The target is a FeoA-like domain from a ferrous iron transporter protein of the Bacteroidota/Chlorobiota group. The binder is a nanobody, and residues are numbered sequentially along each chain, not by an antibody scheme.

Target: MRLSEAPSNVELLVCEIRTGKEGKRKLNNLGIRTDELLLKISEAKWGPILVKPLSNGNSKIAIGRGIANKIEVSYDG

Starting nanobody: QVQLVESGGGLVQAEGSLRLSCLVSGDDFSTRVVGWYRQAPGKQREFVARITSGGFITYADSVRGRFTISKDNSKKTLYLQMGSLQPEDTAVYYCRLYKRPSYWGQGTQVTVSS

A model of the two together, with the target as the first chain:
Amino acid sequence: MRLSEAPSNVELLVCEIRTGKEGKRKLNNLGIRTDELLLKISEAKWGPILVKPLSNGNSKIAIGRGIANKIEVSYDG
Amino acid sequence: QVQLVESGGGLVQAEGSLRLSCLVSGDDFSTRVVGWYRQAPGKQREFVARITSGGFITYADSVRGRFTISKDNSKKTLYLQMGSLQPEDTAVYYCRLYKRPSYWGQGTQVTVSS
């Protein structure tokens, strides 16, 4: 499912990032990469999506919905 | 081909300790999220612990303070040190390599008697 549509407060496995090569590199530098975990913090219907990359633990990152639509995730729930 | 092989299960008295191992072959272990799950008879499989590629660790509330997850990238092995074991910890323990689809081991039985 798309990150924009995923539930909040569950650990999400990043399955695929469909941005361009530079967009993928920028996301990777922020700890958002294939086969890593994210925590989606907000359920807001509008505005940026807040996530916490769990590879290193402390940062919250705001992701625009256009980019979030290009990030495929999965979860066990 | 990816394989996960758990070991270290057995019968132990309450308050005892066990150390589980999971050998992962056929994948780049060091870059993966890996973890432990367990399933008691008649219950759904439940999360126990996980460790990310960068070393961030999460525990289920029921095991926090009693269990310790670790890994050795050079041996491609995931560990679970289980202390202060109680009968409620009796389950088959599975290791998981987080991919799509995830890979699972065959499980190792842990039985805690009172």

The target's site includes strand residues E11, L13, C15, D35, E36 and L37, the loop from L54 to G57, and D76 near the C-terminus. Nothing here is measured: all structures and binding effects are computational predictions. Each candidate is compared with the parent, the best design up to that point.

## Candidate 1: R32H

In the binder's CDR1, R32 forms a salt bridge with target D35. With histidine there, the nanobody is predicted to bind more tightly. H32 hydrogen-bonds to D35 and rests against it, so a compact polar ring may suit this spot better than a long, flexible cation. R32H enters the parent.

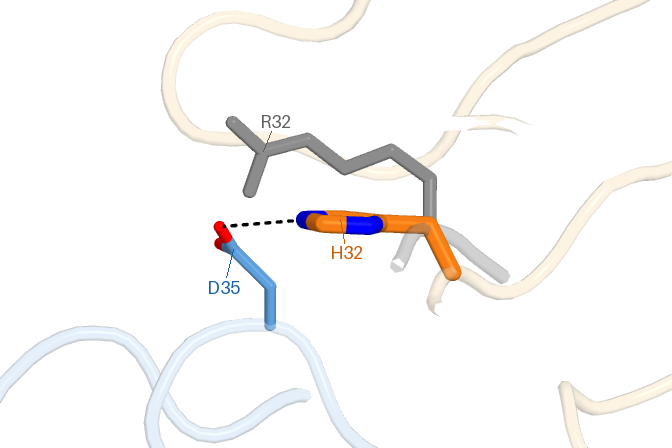
R32H beside target D35, with the old side chain gray, the new one orange and target residues blue. Only one of the repeated predictions is pictured each time, with dashes for its possible hydrogen bonds; a bond that most other predictions lack is treated as absent in the text.

## Candidate 2: G54V

Binder G54, in CDR2, makes a backbone-to-backbone hydrogen bond with target S55. Valine is predicted to weaken binding greatly, and no reliable binding pose emerges. The loop probably needs the close approach or backbone angles that glycine allows. G54 stays.

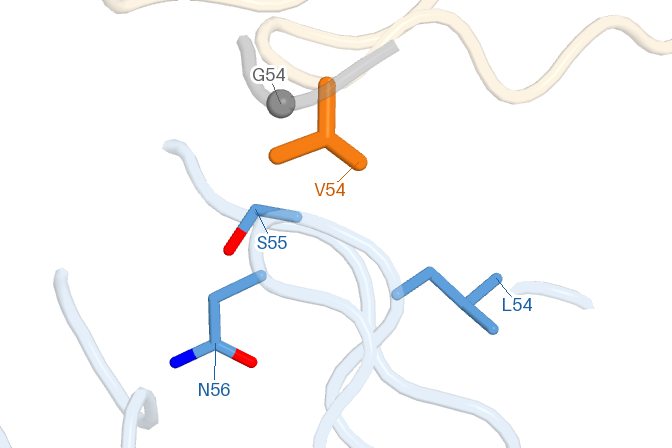
G54V with target L54, S55 and N56.

## Candidate 3: S53G

The neighboring CDR2 residue, S53, hydrogen-bonds to target E36. Predicted affinity is far lower with glycine, and the complex cannot be modelled with confidence. Removing the hydroxyl likely costs the bond to E36 and may loosen the loop. The parent is unchanged.

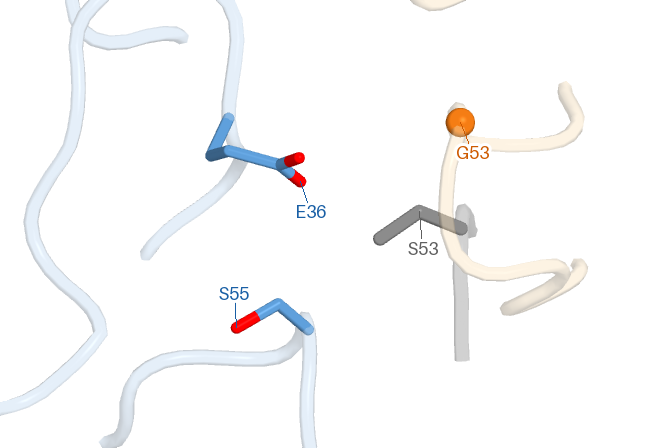
S53G with target E36 and S55.

## Candidate 4: T52D

Binder T52, also in CDR2, lies against target L54 and hydrogen-bonds to its backbone. The aspartate candidate is predicted to bind much more weakly and is dropped. Its placement is uncertain, but a carboxylate is plausibly a poor neighbor for leucine on an already acidic surface.

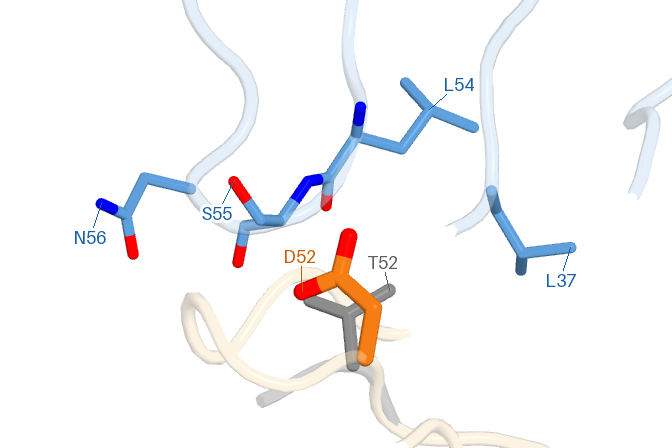
T52D, laid onto the parent's pose, with target L37, L54, S55 and N56.

## Candidate 5: F56K

The ring of CDR2 residue F56 sits against target L54. Lysine lowers predicted affinity sharply and leaves no dependable pose. A flexible, charged chain probably cannot replace the flat, nonpolar face that covers the leucine. The parent keeps F56.

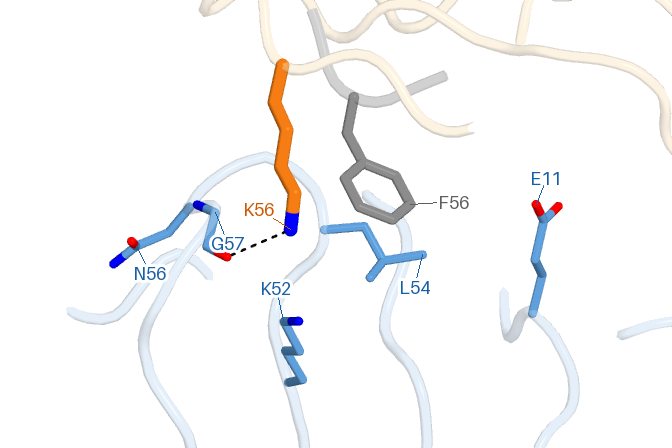
F56K with target K52, L54 and G57.

## Candidate 6: H32Y and V33F

In CDR1, H32 touches and hydrogen-bonds to target D35, while V33 contacts target L37. Together the substitutions are predicted to weaken binding severely, and neither is kept. No convincing pose is found. The larger rings may crowd the target's strand, though either could be responsible.

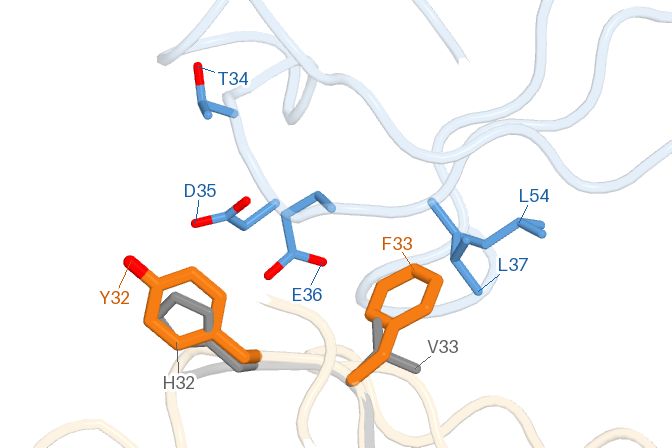
H32Y and V33F, laid onto the parent's pose, with target D35, E36 and L37.

## Candidate 7: R96T and Y98H

In CDR3, R96 forms a salt bridge with target D76, and Y98 leans on target L13. This candidate is predicted to bind far more weakly, with no settled position on the target. Threonine cannot supply the charge pair, and histidine offers less nonpolar surface, but their effects cannot be separated. Both original residues stay.

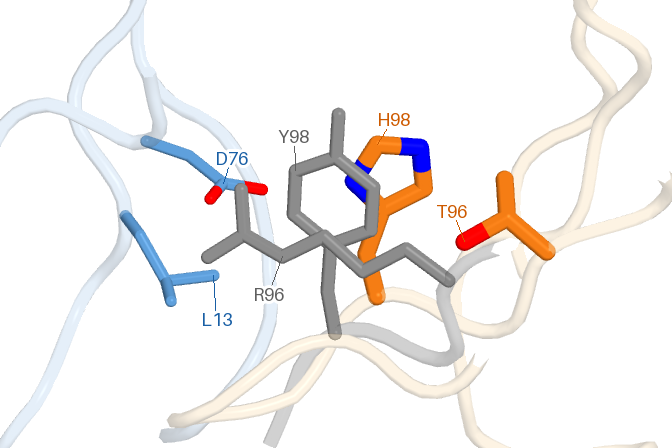
R96T and Y98H with target L13 and D76.

## Candidate 8: K99Y

CDR3 residue K99 only grazes target L13 and D35. Predicted affinity is lower with tyrosine, so K99 remains. The ring is just as marginal a contact, while binder Y98 loses target L13 and binder T58 loses target E11. The bulkier residue may shift the nanobody without adding anything in return.

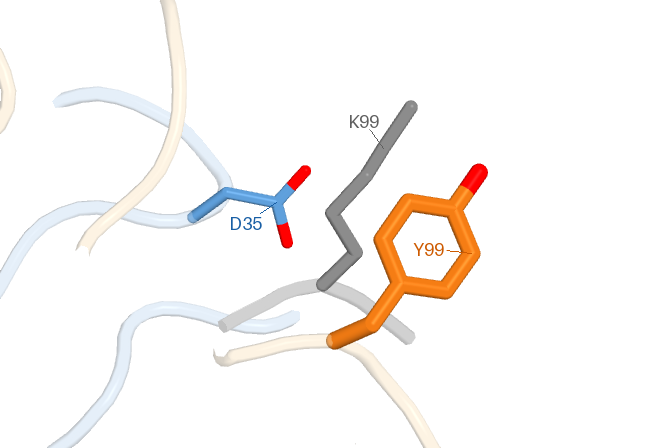
K99Y beside target D35.

## Candidate 9: T58H

Binder T58, at the end of CDR2, touches target E11 and hydrogen-bonds to it. Histidine is predicted to weaken binding greatly and is not retained. There is no trustworthy pose to inspect, but the ring may be too large for the space beside E11.

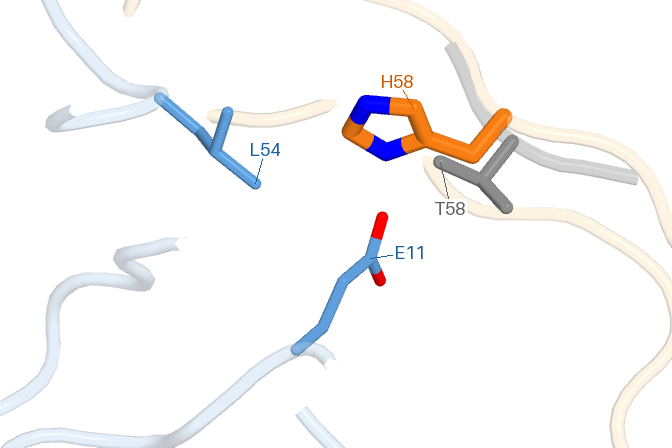
T58H with target E11 and L54.

## Candidate 10: R50I and S53Y

In CDR2, R50 forms salt bridges with target E11 and D76 and lies along L37, while S53 hydrogen-bonds to target E36. The pair gives much lower predicted affinity and no credible complex. Losing the charge between the acids could explain this, as could forcing a ring into serine's place. The parent stands.

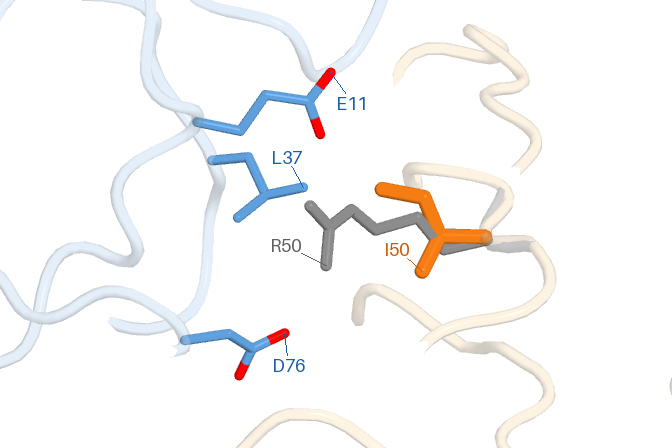
R50I, laid onto the parent's pose, with target E11, L37 and D76.

## Candidate 11: F56Y

This substitution adds a hydroxyl to the binder ring that covers target L54. It is predicted to strengthen binding. Y56 keeps the L54 contact, and binder V33 gains one with target E36. Alongside F56K, this suggests that an aromatic ring suits the position, although no new hydrogen bond explains the hydroxyl's advantage. The parent now carries R32H and F56Y.

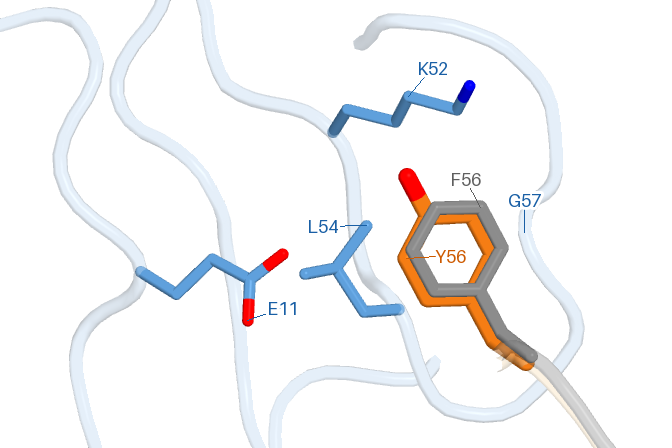
F56Y with target K52, L54 and G57.

## Candidate 12: G54Y

Tyrosine replaces the binder glycine whose backbone bonds to target S55. The candidate is predicted to bind much more weakly, and its pose is unresolved. Since valine fares similarly, the likely problem is that this turn has little tolerance for a sizable side chain. G54 is retained.

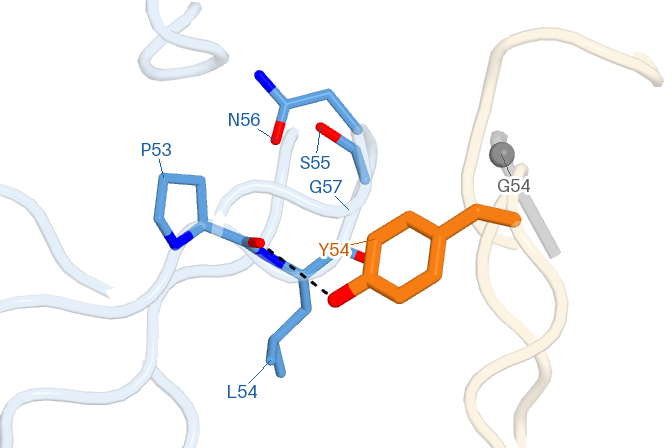
G54Y with the target loop from P53 to G57.

## Candidate 13: S53T

Threonine adds a methyl group to binder S53, the hydrogen-bond partner of target E36. Predicted affinity is lower, though the drop is smaller than with glycine. T53 still bonds to E36, so the contacts do not explain the loss; branching may fit the loop less well. Serine stays.

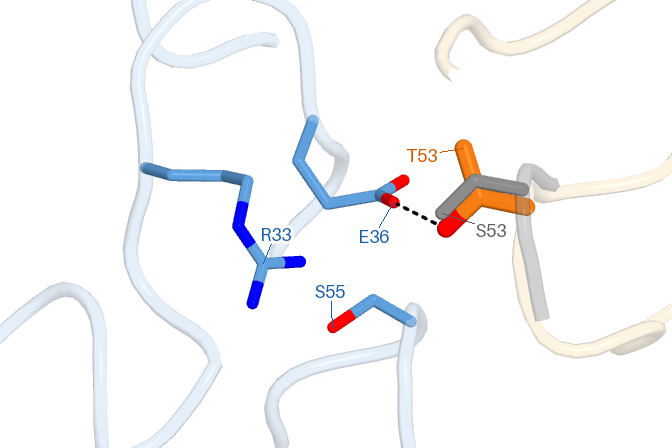
S53T with target R33, E36 and S55.

## Candidate 14: S53G and G55A

Binder S53 bonds to target E36, while binder G55 just brushes target S55. Changing both is predicted to weaken binding greatly, with no reliable pose, and the candidate is dropped. S53G alone had a similar effect on an earlier parent, so this says little about alanine at position 55.

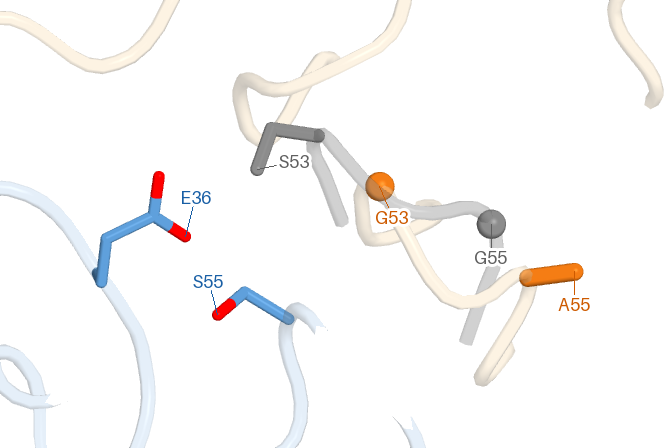
S53G and G55A with target E36 and S55.

## Candidate 15: R100Y

CDR3 residue R100 rests on target C15 and hydrogen-bonds to its backbone. With tyrosine, the nanobody is predicted to bind more weakly. Y100 touches target C15 and S74 but lacks the hydrogen bond. Binder K99 gains contact with target D35, while binder V33 and S53 lose target E36 and binder T58 loses its packing with target E11. The ring may tilt the interface, and the lost positive charge may also matter. The parent keeps R100.

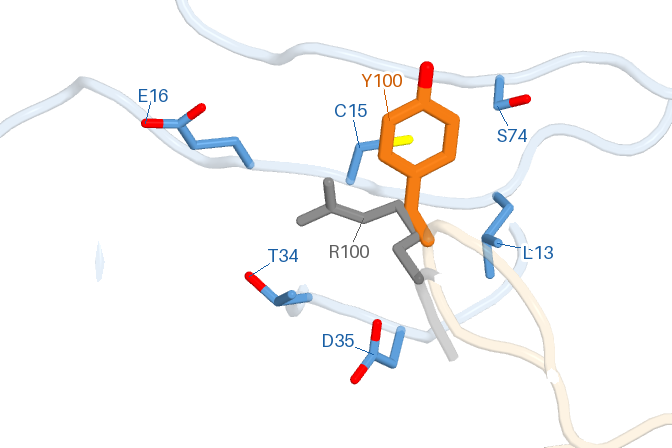
R100Y with target L13, C15 and S74.

## Candidate 16: T52H and R100K

Binder T52 contacts target L37 and L54 and hydrogen-bonds to the backbone of L54 and S55. Binder R100 touches target C15 and bonds to its backbone. The double substitution is predicted to bind more tightly, and both changes are kept.

H52 hydrogen-bonds to target E36 and the L54 backbone, and nestles among E36, L37, L54 and S55. K100 touches target C15 and S74 without the backbone bond. Binder S53 gains hydrogen bonds to target E36 and S55, and binder G54 gains one to S55. These may outweigh the lost links from binder V33, Y37 and T58 to target L37, D76 and E11, respectively. Unlike aspartate, histidine can donate a hydrogen bond to E36 without charge repulsion, but neither substitution is tested alone, so neither earns sole credit.

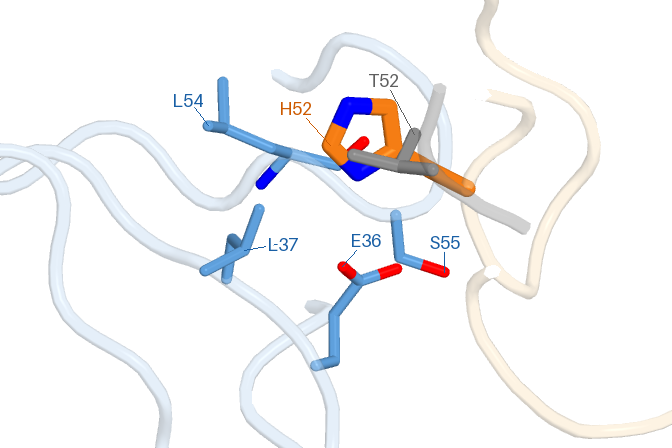
T52H with target E36, L37, L54 and S55.

## What the target wants

Candidate 16 is the best design, carrying R32H, T52H, F56Y and R100K. Its predicted affinity is far higher than that of the starting nanobody, and its modelled interface is moderately confident.

Final nanobody: QVQLVESGGGLVQAEGSLRLSCLVSGDDFSTHVVGWYRQAPGKQREFVARIHSGGYITYADSVRGRFTISKDNSKKTLYLQMGSLQPEDTAVYYCRLYKKPSYWGQGTQVTVSS

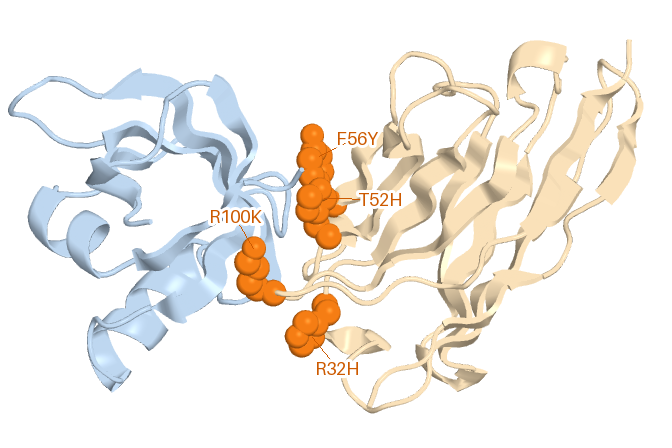
The final complex, with the target pale blue, the binder pale orange and side chains that differ from the start as orange spheres.

The predictions favor an interface centered on CDR2. Binder S53 offers a small hydroxyl to target E36, G54 and G55 bring their backbone against target S55, and an aromatic residue at 56, preferably tyrosine, covers target L54. Histidine suits binder position 32, beside target D35. The best design also pairs H52, between target E36 and L54, with K100 near target C15. Binder R50 and R96 supply positive charge to target E11 and D76, and binder Y98 covers target L37, though these are changed only in pairs.

On the binder, the predictions argue against sizable side chains at 54, glycine or threonine at 53, aspartate at 52, lysine at 56, histidine at 58, tyrosine at 99 or 100, and enlarging 32 and 33 together.